Researcher: The target is a flavodoxin-like domain-containing protein from Pseudomonadota.

Target sequence: MHFQFEANYQRRASWRWAIRDTRDMASDIRILVGTMTGTAELCAEEMCDSLEAAGHTAEVILMDDLEADVFDPEAAFIICVSTYGHGDVPDNAKKLYESLQSQKPALSGLQYGVFALGDITHGETFCWGGITFDKVLTELQATRVGEIVKNDATSGELPEDQAGEWAAKWVKLLDG

Starting minibinder sequence: SPELFAKSMRAFGRKVDRHIKKHGSITKAEFDELYRKDMEIYKERKAIKEKLEKKKKGGKKKNQ

Folding the sequences together gives this model.
Amino acid sequence: MHFQFEANYQRRASWRWAIRDTRDMASDIRILVGTMTGTAELCAEEMCDSLEAAGHTAEVILMDDLEADVFDPEAAFIICVSTYGHGDVPDNAKKLYESLQSQKPALSGLQYGVFALGDITHGETFCWGGITFDKVLTELQATRVGEIVKNDATSGELPEDQAGEWAAKWVKLLDG
Amino acid sequence: SPELFAKSMRAFGRKVDRHIKKHGSITKAEFDELYRKDMEIYKERKAIKEKLEKKKKGGKKKNQ
Repeated sequence: MHFQFEANYQRRASWRWAIRDTRDMASDIRILVGTMTGTAELCAEEMCDSLEAAGHTAEVILMDDLEADVFDPEAAFIICVSTYGHGDVPDNAKKLYESLQSQKPALSGLQYGVFALGDITHGETFCWGGITFDKVLTELQATRVGEIVKNDATSGELPEDQAGEWAAKWVKLLDG
Repeated sequence: SPELFAKSMRAFGRKVDRHIKKHGSITKAEFDELYRKDMEIYKERKAIKEKLEKKKKGGKKKNQ
């Protein structure tokens, strides 16, 4: 009985259909997280929340134990990664990065975005974790959608709020 | 803020789901540790957000 009412309601609800048109352009987004202190993971959770609210499928995947075969050409990817030390990728991101360098998969057609976290007081190595991933993915013929976001830990703004707002806009830039 | 807590609890749920997907199950000890970590993050972010909101209101009043 409830399903019959739902079906009839959907058939008659043109306003509901119009509201869902922009959300029915759903994407499968996989957010790969490299983090030392958990801030990038927090950002990714907010992105996931914002993307799901917009009608997309989103998944947070920690880079721990990932290799280059994680890149499924039927999904779009967000690289959400902090910077450690003198511009290093986080420890949990090293295996994936090294796998990309050694296996050199062909990533033509893969769409990705970069949300990089850093600390401006480190100067030239600011956000090098994210920039390092952008470089290797571009060299493997993946397509960076939009600009690299460079979040500064010293800015005084919550990085997760920026991340959620950015992801909701970024997803609209994808080629469907 | 109820929105921040709700977001925190959804994130906690996703963390539990990831653990189960990777390991096949979750023990009470593992569940409790994930919850403890998630609550520490939530408390920290809540405190920061409250300080930022106070600063905005206080600064605006002083400037006028």

Modeller: All the structures and binding effects we discuss are computed predictions, not laboratory measurements.

Researcher: The first design is K7D. In the binder's first helix, Lys7 lies against the target's Glu46 and forms a salt bridge with it. Is K7D an upgrade?

Modeller: No, a predicted downgrade. The binder settles differently, with Asp7 against the target's Thr37. An acidic side chain cannot pair with Glu46, which probably explains the loss.

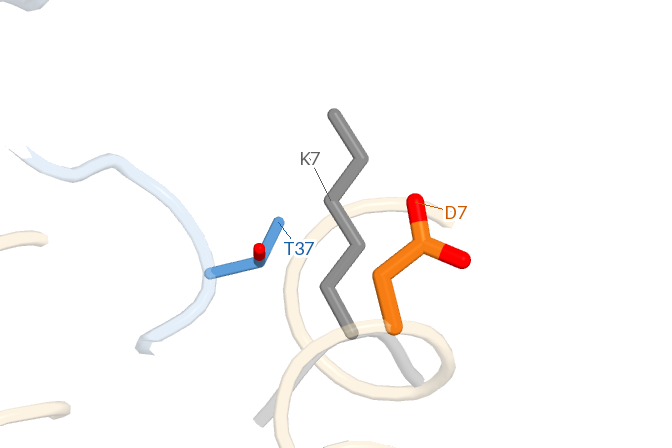
K7D beside target Thr37, with the old binder overlaid on the new pose; in close-ups the old side chain is gray, the new one orange and target residues blue. Dashes in these pictures mark polar contacts in a single prediction; the discussion ignores those that don't recur across predictions.

Researcher: Would K7Q, putting a neutral amide in place of that lysine beside Glu46, be a stronger or a weaker candidate?

Modeller: Much weaker, the prediction suggests, and no reliable binding arrangement emerges. Both substitutions remove the positive charge, so that seems to be what matters, though the contacts don't explain why glutamine fares worse than aspartate.

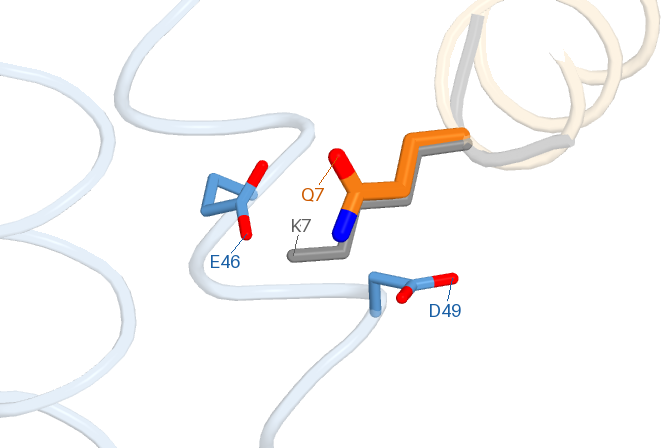
K7Q overlaid on the parent's pose, with target Glu46 and Asp49.

Researcher: Phe31, in the binder's second helix, has no lasting contact with the target. Does F31Y strengthen the binder's hold?

Modeller: Yes, it strengthens predicted binding, and this design becomes the parent sequence. Tyr31 also stays off the target, so its contacts don't explain the gain. The added hydroxyl may act through the binder's own structure.

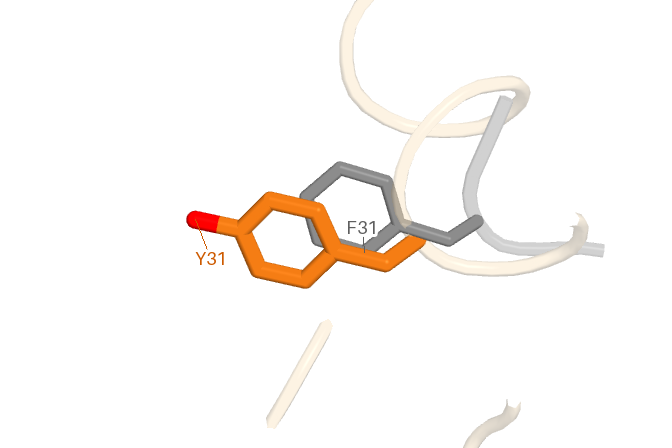
F31Y, with no target residue near enough to draw.

Researcher: I'm thinking about R14H. The binder's Arg14, in the first helix, forms salt bridges with the target's Glu45 and Glu52, hydrogen-bonds to the Glu45 backbone and rests on Cys48. Worth it?

Modeller: Probably not; binding is predicted to fall sharply, leaving the binder's placement uncertain. Histidine is shorter and mostly uncharged, so it presumably cannot span those acidic residues.

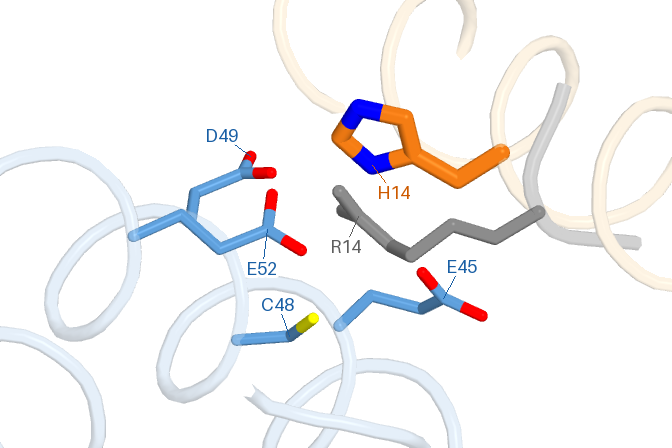
R14H with target Glu45, Cys48, Asp49 and Glu52.

Researcher: In the parent sequence, Lys49 of the second helix leans on the target's Leu158 and pairs with Asp161. Is K49R an upgrade?

Modeller: No, it is predicted to be a downgrade. Arg49 keeps those contacts and adds a salt bridge to the target's Glu160, but the binder shifts. Accommodating the larger charged group may cost more than the added pairing returns.

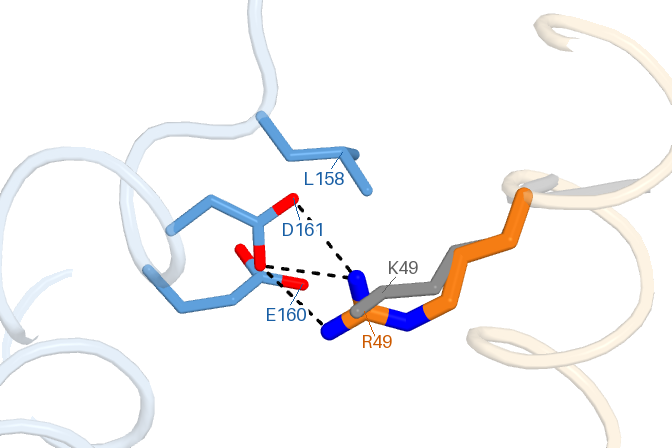
K49R with target Leu158, Glu160 and Asp161, the old binder overlaid on the new pose.

Researcher: One turn earlier, the binder's Arg45 lies on the target's Leu42 and forms a salt bridge with Glu160. Would R45W be a stronger or a weaker candidate?

Modeller: Far weaker, going by the prediction, with no dependable fit to the target. Arginine offers a flexible carbon chain for Leu42 and a charged tip for Glu160. Tryptophan lacks the charge, and its rigid rings may be too bulky.

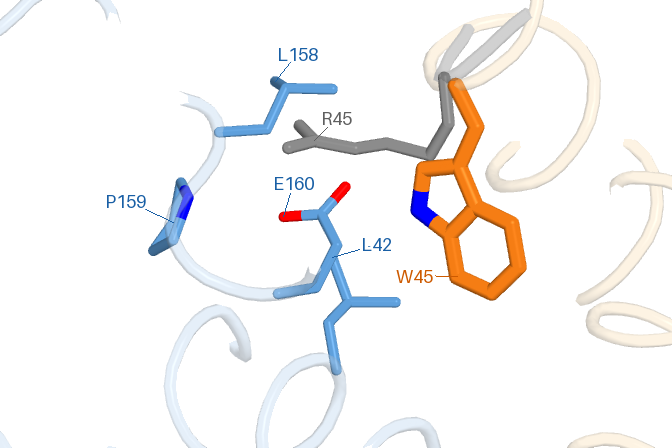
R45W overlaid on the parent's pose, with target Leu42, Leu158, Pro159 and Glu160.

Researcher: Lys21, in the binder's first helix, pairs with Glu59 on a target strand. Does K21S strengthen the hold?

Modeller: No, predicted binding stays roughly where it was, so the parent sequence keeps its lysine. Ser21 makes no persistent target contact. The lost salt bridge seems dispensable, perhaps because water competes well for charges at the edge of an interface.

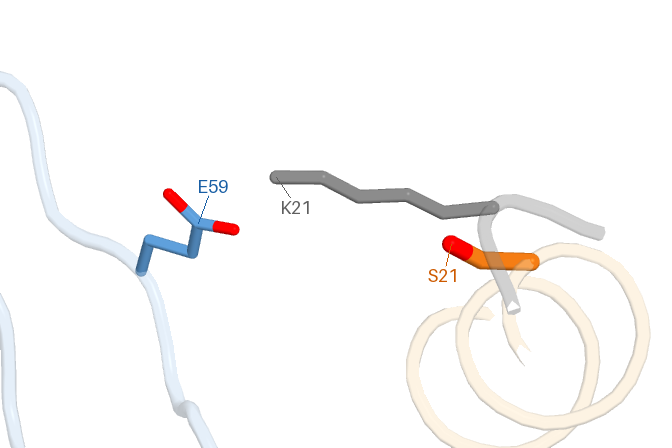
K21S with target Glu59.

Researcher: What about R18K? In the same helix, Arg18 forms salt bridges with the target's Glu41 and Glu45 and sits against Val60. Is it worth making?

Modeller: Probably not; a large drop in binding is predicted, and the complex has no well-defined arrangement. Lysine keeps the charge, so I infer that arginine's reach and its broad, flat guanidinium group are needed to engage the glutamates together.

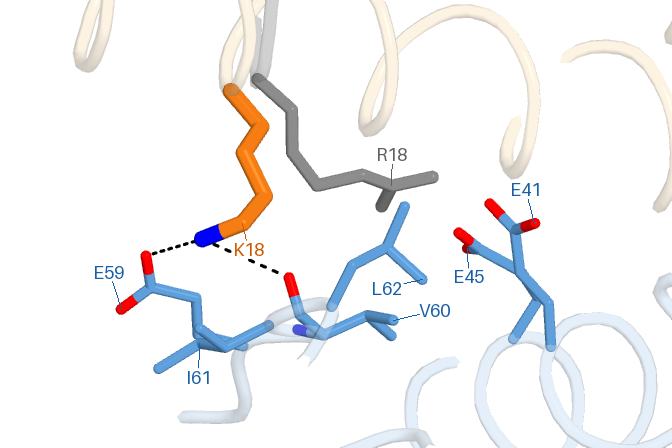
R18K with target Glu41, Glu45, Glu59, Val60, Ile61 and Leu62.

Researcher: Leu52, in the binder's second helix, nestles against Leu158 in a target loop. Is L52F an upgrade?

Modeller: No, a major downgrade in the prediction. The binder adopts another orientation, with Phe52 on the target's Thr121 and Thr154. The aromatic ring may fit poorly beside Leu158, even though it is hydrophobic too.

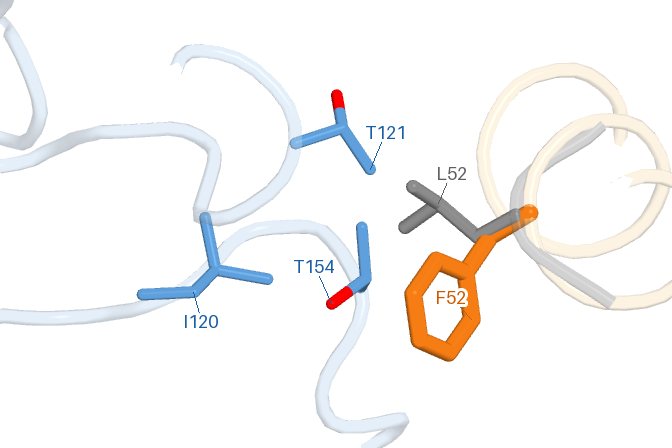
L52F with target Ile120, Thr121 and Thr154, the old binder overlaid on the new pose.

Researcher: Back to the binder's Arg18, with its target partners Glu41, Glu45 and Val60. Would R18Y be a stronger or a weaker candidate?

Modeller: It is predicted to be much weaker, with no convincing placement on the target. Tyrosine could in principle cover Val60, but it cannot form salt bridges. Together with the lysine result, this suggests the site needs both arginine's charge and its shape.

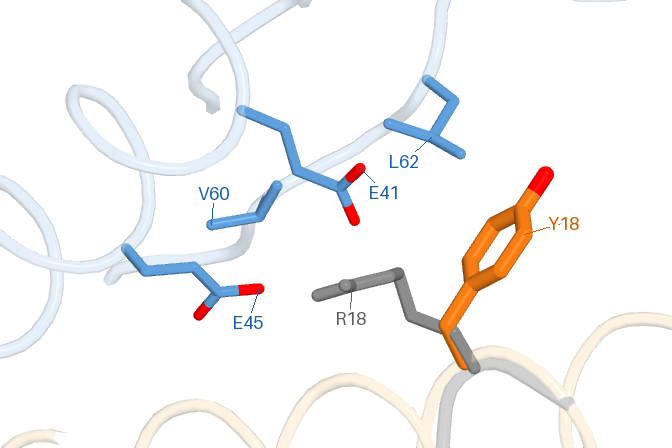
R18Y overlaid on the parent's pose, with target Glu41, Glu45, Val60 and Leu62.

Researcher: Ile48, in the binder's second helix, also touches the target's Leu158. Does I48L strengthen the hold?

Modeller: Yes, modelled binding strengthens, and the parent sequence now carries both F31Y and I48L. Leu48 still meets Leu158. Elsewhere, the binder's Arg14 gives up its hydrogen bond to the target's Glu45 backbone, but settles against that residue and gains a salt bridge with Asp49. Leucine branches farther from the backbone and generally suits helices better than isoleucine, which may help seat the binder.

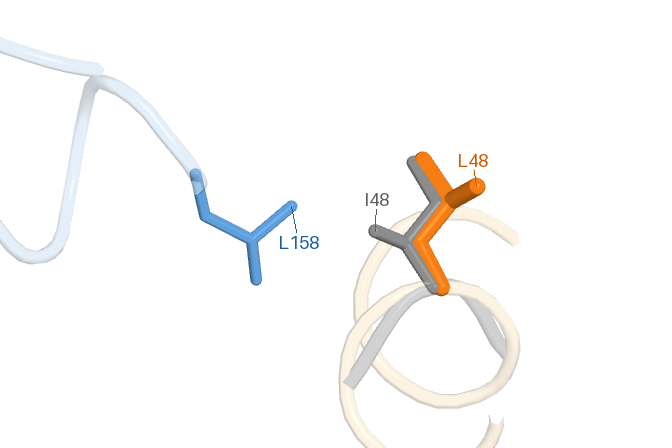
I48L with target Leu158, the old binder overlaid on the new pose.

Researcher: I'm considering K51A. Lys51 is in that same binder helix and makes no sustained contact with the target. Worth it?

Modeller: Not for binding; no change is expected, and the parent sequence stands. Ala51 doesn't engage the target either, so there is probably little to gain or lose.

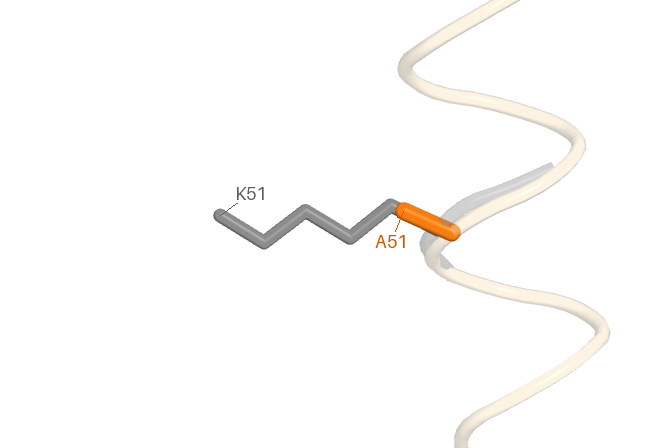
K51A, with no target residue near enough to draw.

Researcher: The binder's Arg14 now rests on the target's Glu45 and Cys48 and pairs with Glu45, Asp49 and Glu52. Is R14A an upgrade?

Modeller: No, a steep predicted downgrade, with no trustworthy bound arrangement. Alanine has neither charge nor reach. As with histidine, the likely cause is that this acidic cluster loses its long, positive partner.

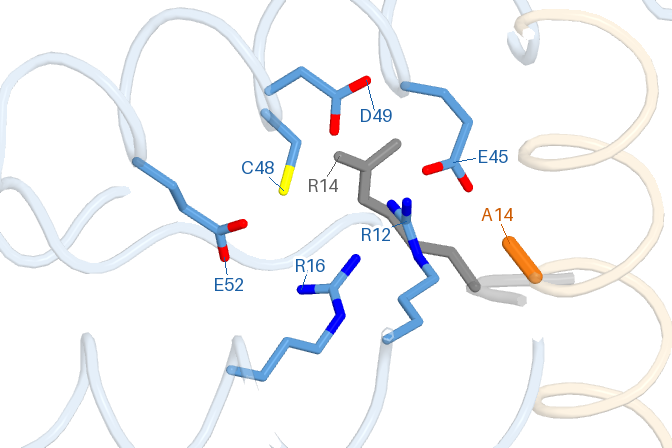
R14A with target Arg12, Arg16, Glu45, Cys48, Asp49 and Glu52.

Researcher: Would K49M be a stronger or a weaker candidate? It replaces the binder lysine that contacts the target's Leu158 and Asp161.

Modeller: Far weaker, the modelling suggests, and where the binder sits becomes unclear. Methionine can mimic lysine's carbon chain but cannot pair with Asp161. Since arginine also falls short, though by less, the position seems to favor a positive charge on a slim side chain.

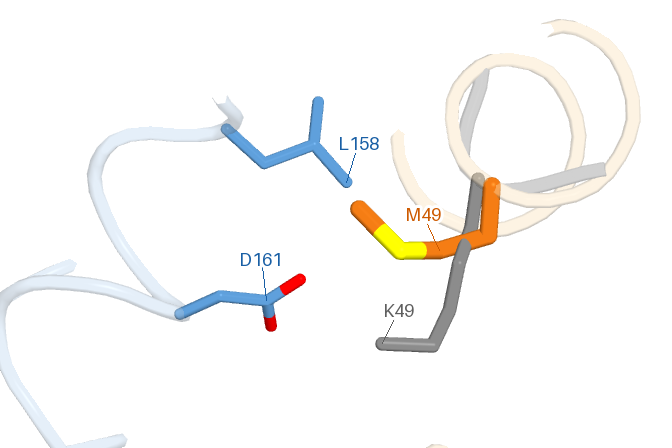
K49M overlaid on the parent's pose, with target Leu158 and Asp161.

Researcher: Lys15, in the binder's first helix, only grazes the target's Glu41 and Glu45. Does K15M strengthen the hold?

Modeller: No, predicted binding gets much weaker. Met15 just brushes Glu45, and the binder's Arg14 regains its hydrogen bond to that residue's backbone. Such small changes don't account for so large a loss. Lysine may attract this acidic surface without needing a close salt bridge.

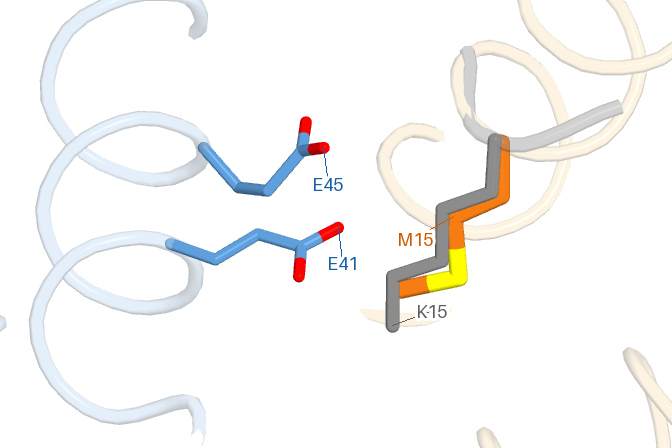
K15M with target Glu41 and Glu45.

Researcher: And I20F? Ile20, in the binder's first helix, has no regular contact with the target. Is that mutation worth it?

Modeller: Not for binding, which is expected to stay about the same, so it isn't carried forward. Phe20 forms no lasting target contact, and the binder's Arg14 stops resting on the target's Glu45, apparently at little cost.

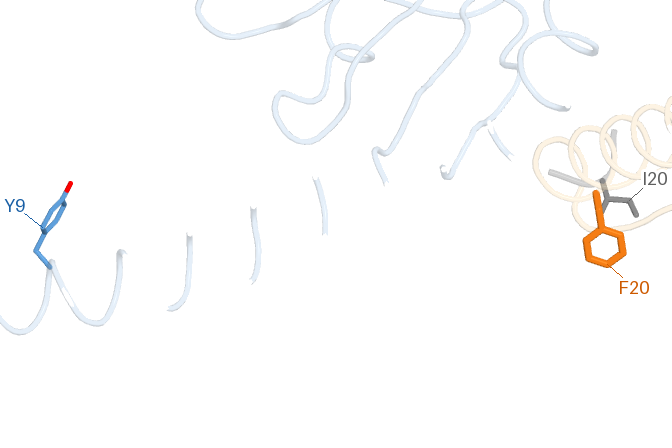
I20F with target Tyr9.

Researcher: Which design comes out best overall?

Modeller: The one with F31Y and I48L. It is predicted to bind far better than the starting binder, and its interface is modelled with confidence.

Final sequence: SPELFAKSMRAFGRKVDRHIKKHGSITKAEYDELYRKDMEIYKERKALKEKLEKKKKGGKKKNQ

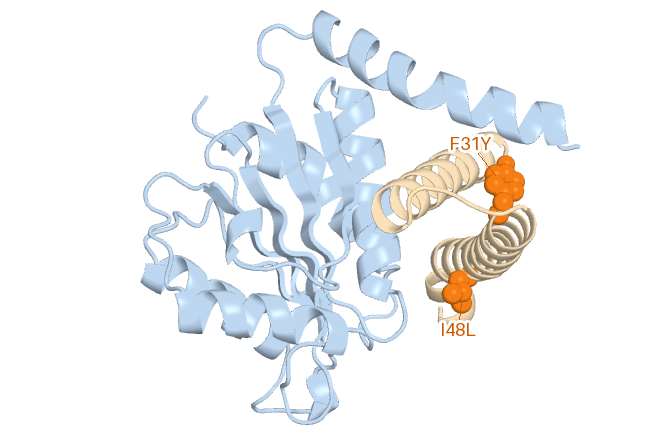
The final complex, with the target pale blue, the binder pale orange and the F31Y and I48L side chains as orange spheres.

Researcher: So what does this target want from a binder?

Modeller: The predictions favor positive side chains along its acidic surface. In the binder's first helix, that means Lys7 for the target's Glu46, Arg14 for Glu45, Asp49 and Glu52, and Arg18 for Glu41 and Glu45, with Lys15 nearby. Binder Arg10 and Lys22 also form salt bridges but are untested, while Lys21 appears optional.

In the second helix, they favor Arg45 for the target's Leu42 and Glu160, Leu48 against Leu158, and Lys49 for Leu158 and Asp161. Away from the interface, they prefer tyrosine at binder position 31, and are indifferent to the mutations tried at 20 and 51.

They argue against removing the central positive charges, swapping arginine and lysine at binder positions 18 and 49, or placing aromatic rings at 18, 45 or 52. Charge seems to help most when the side chain carrying it also has the shape to fit.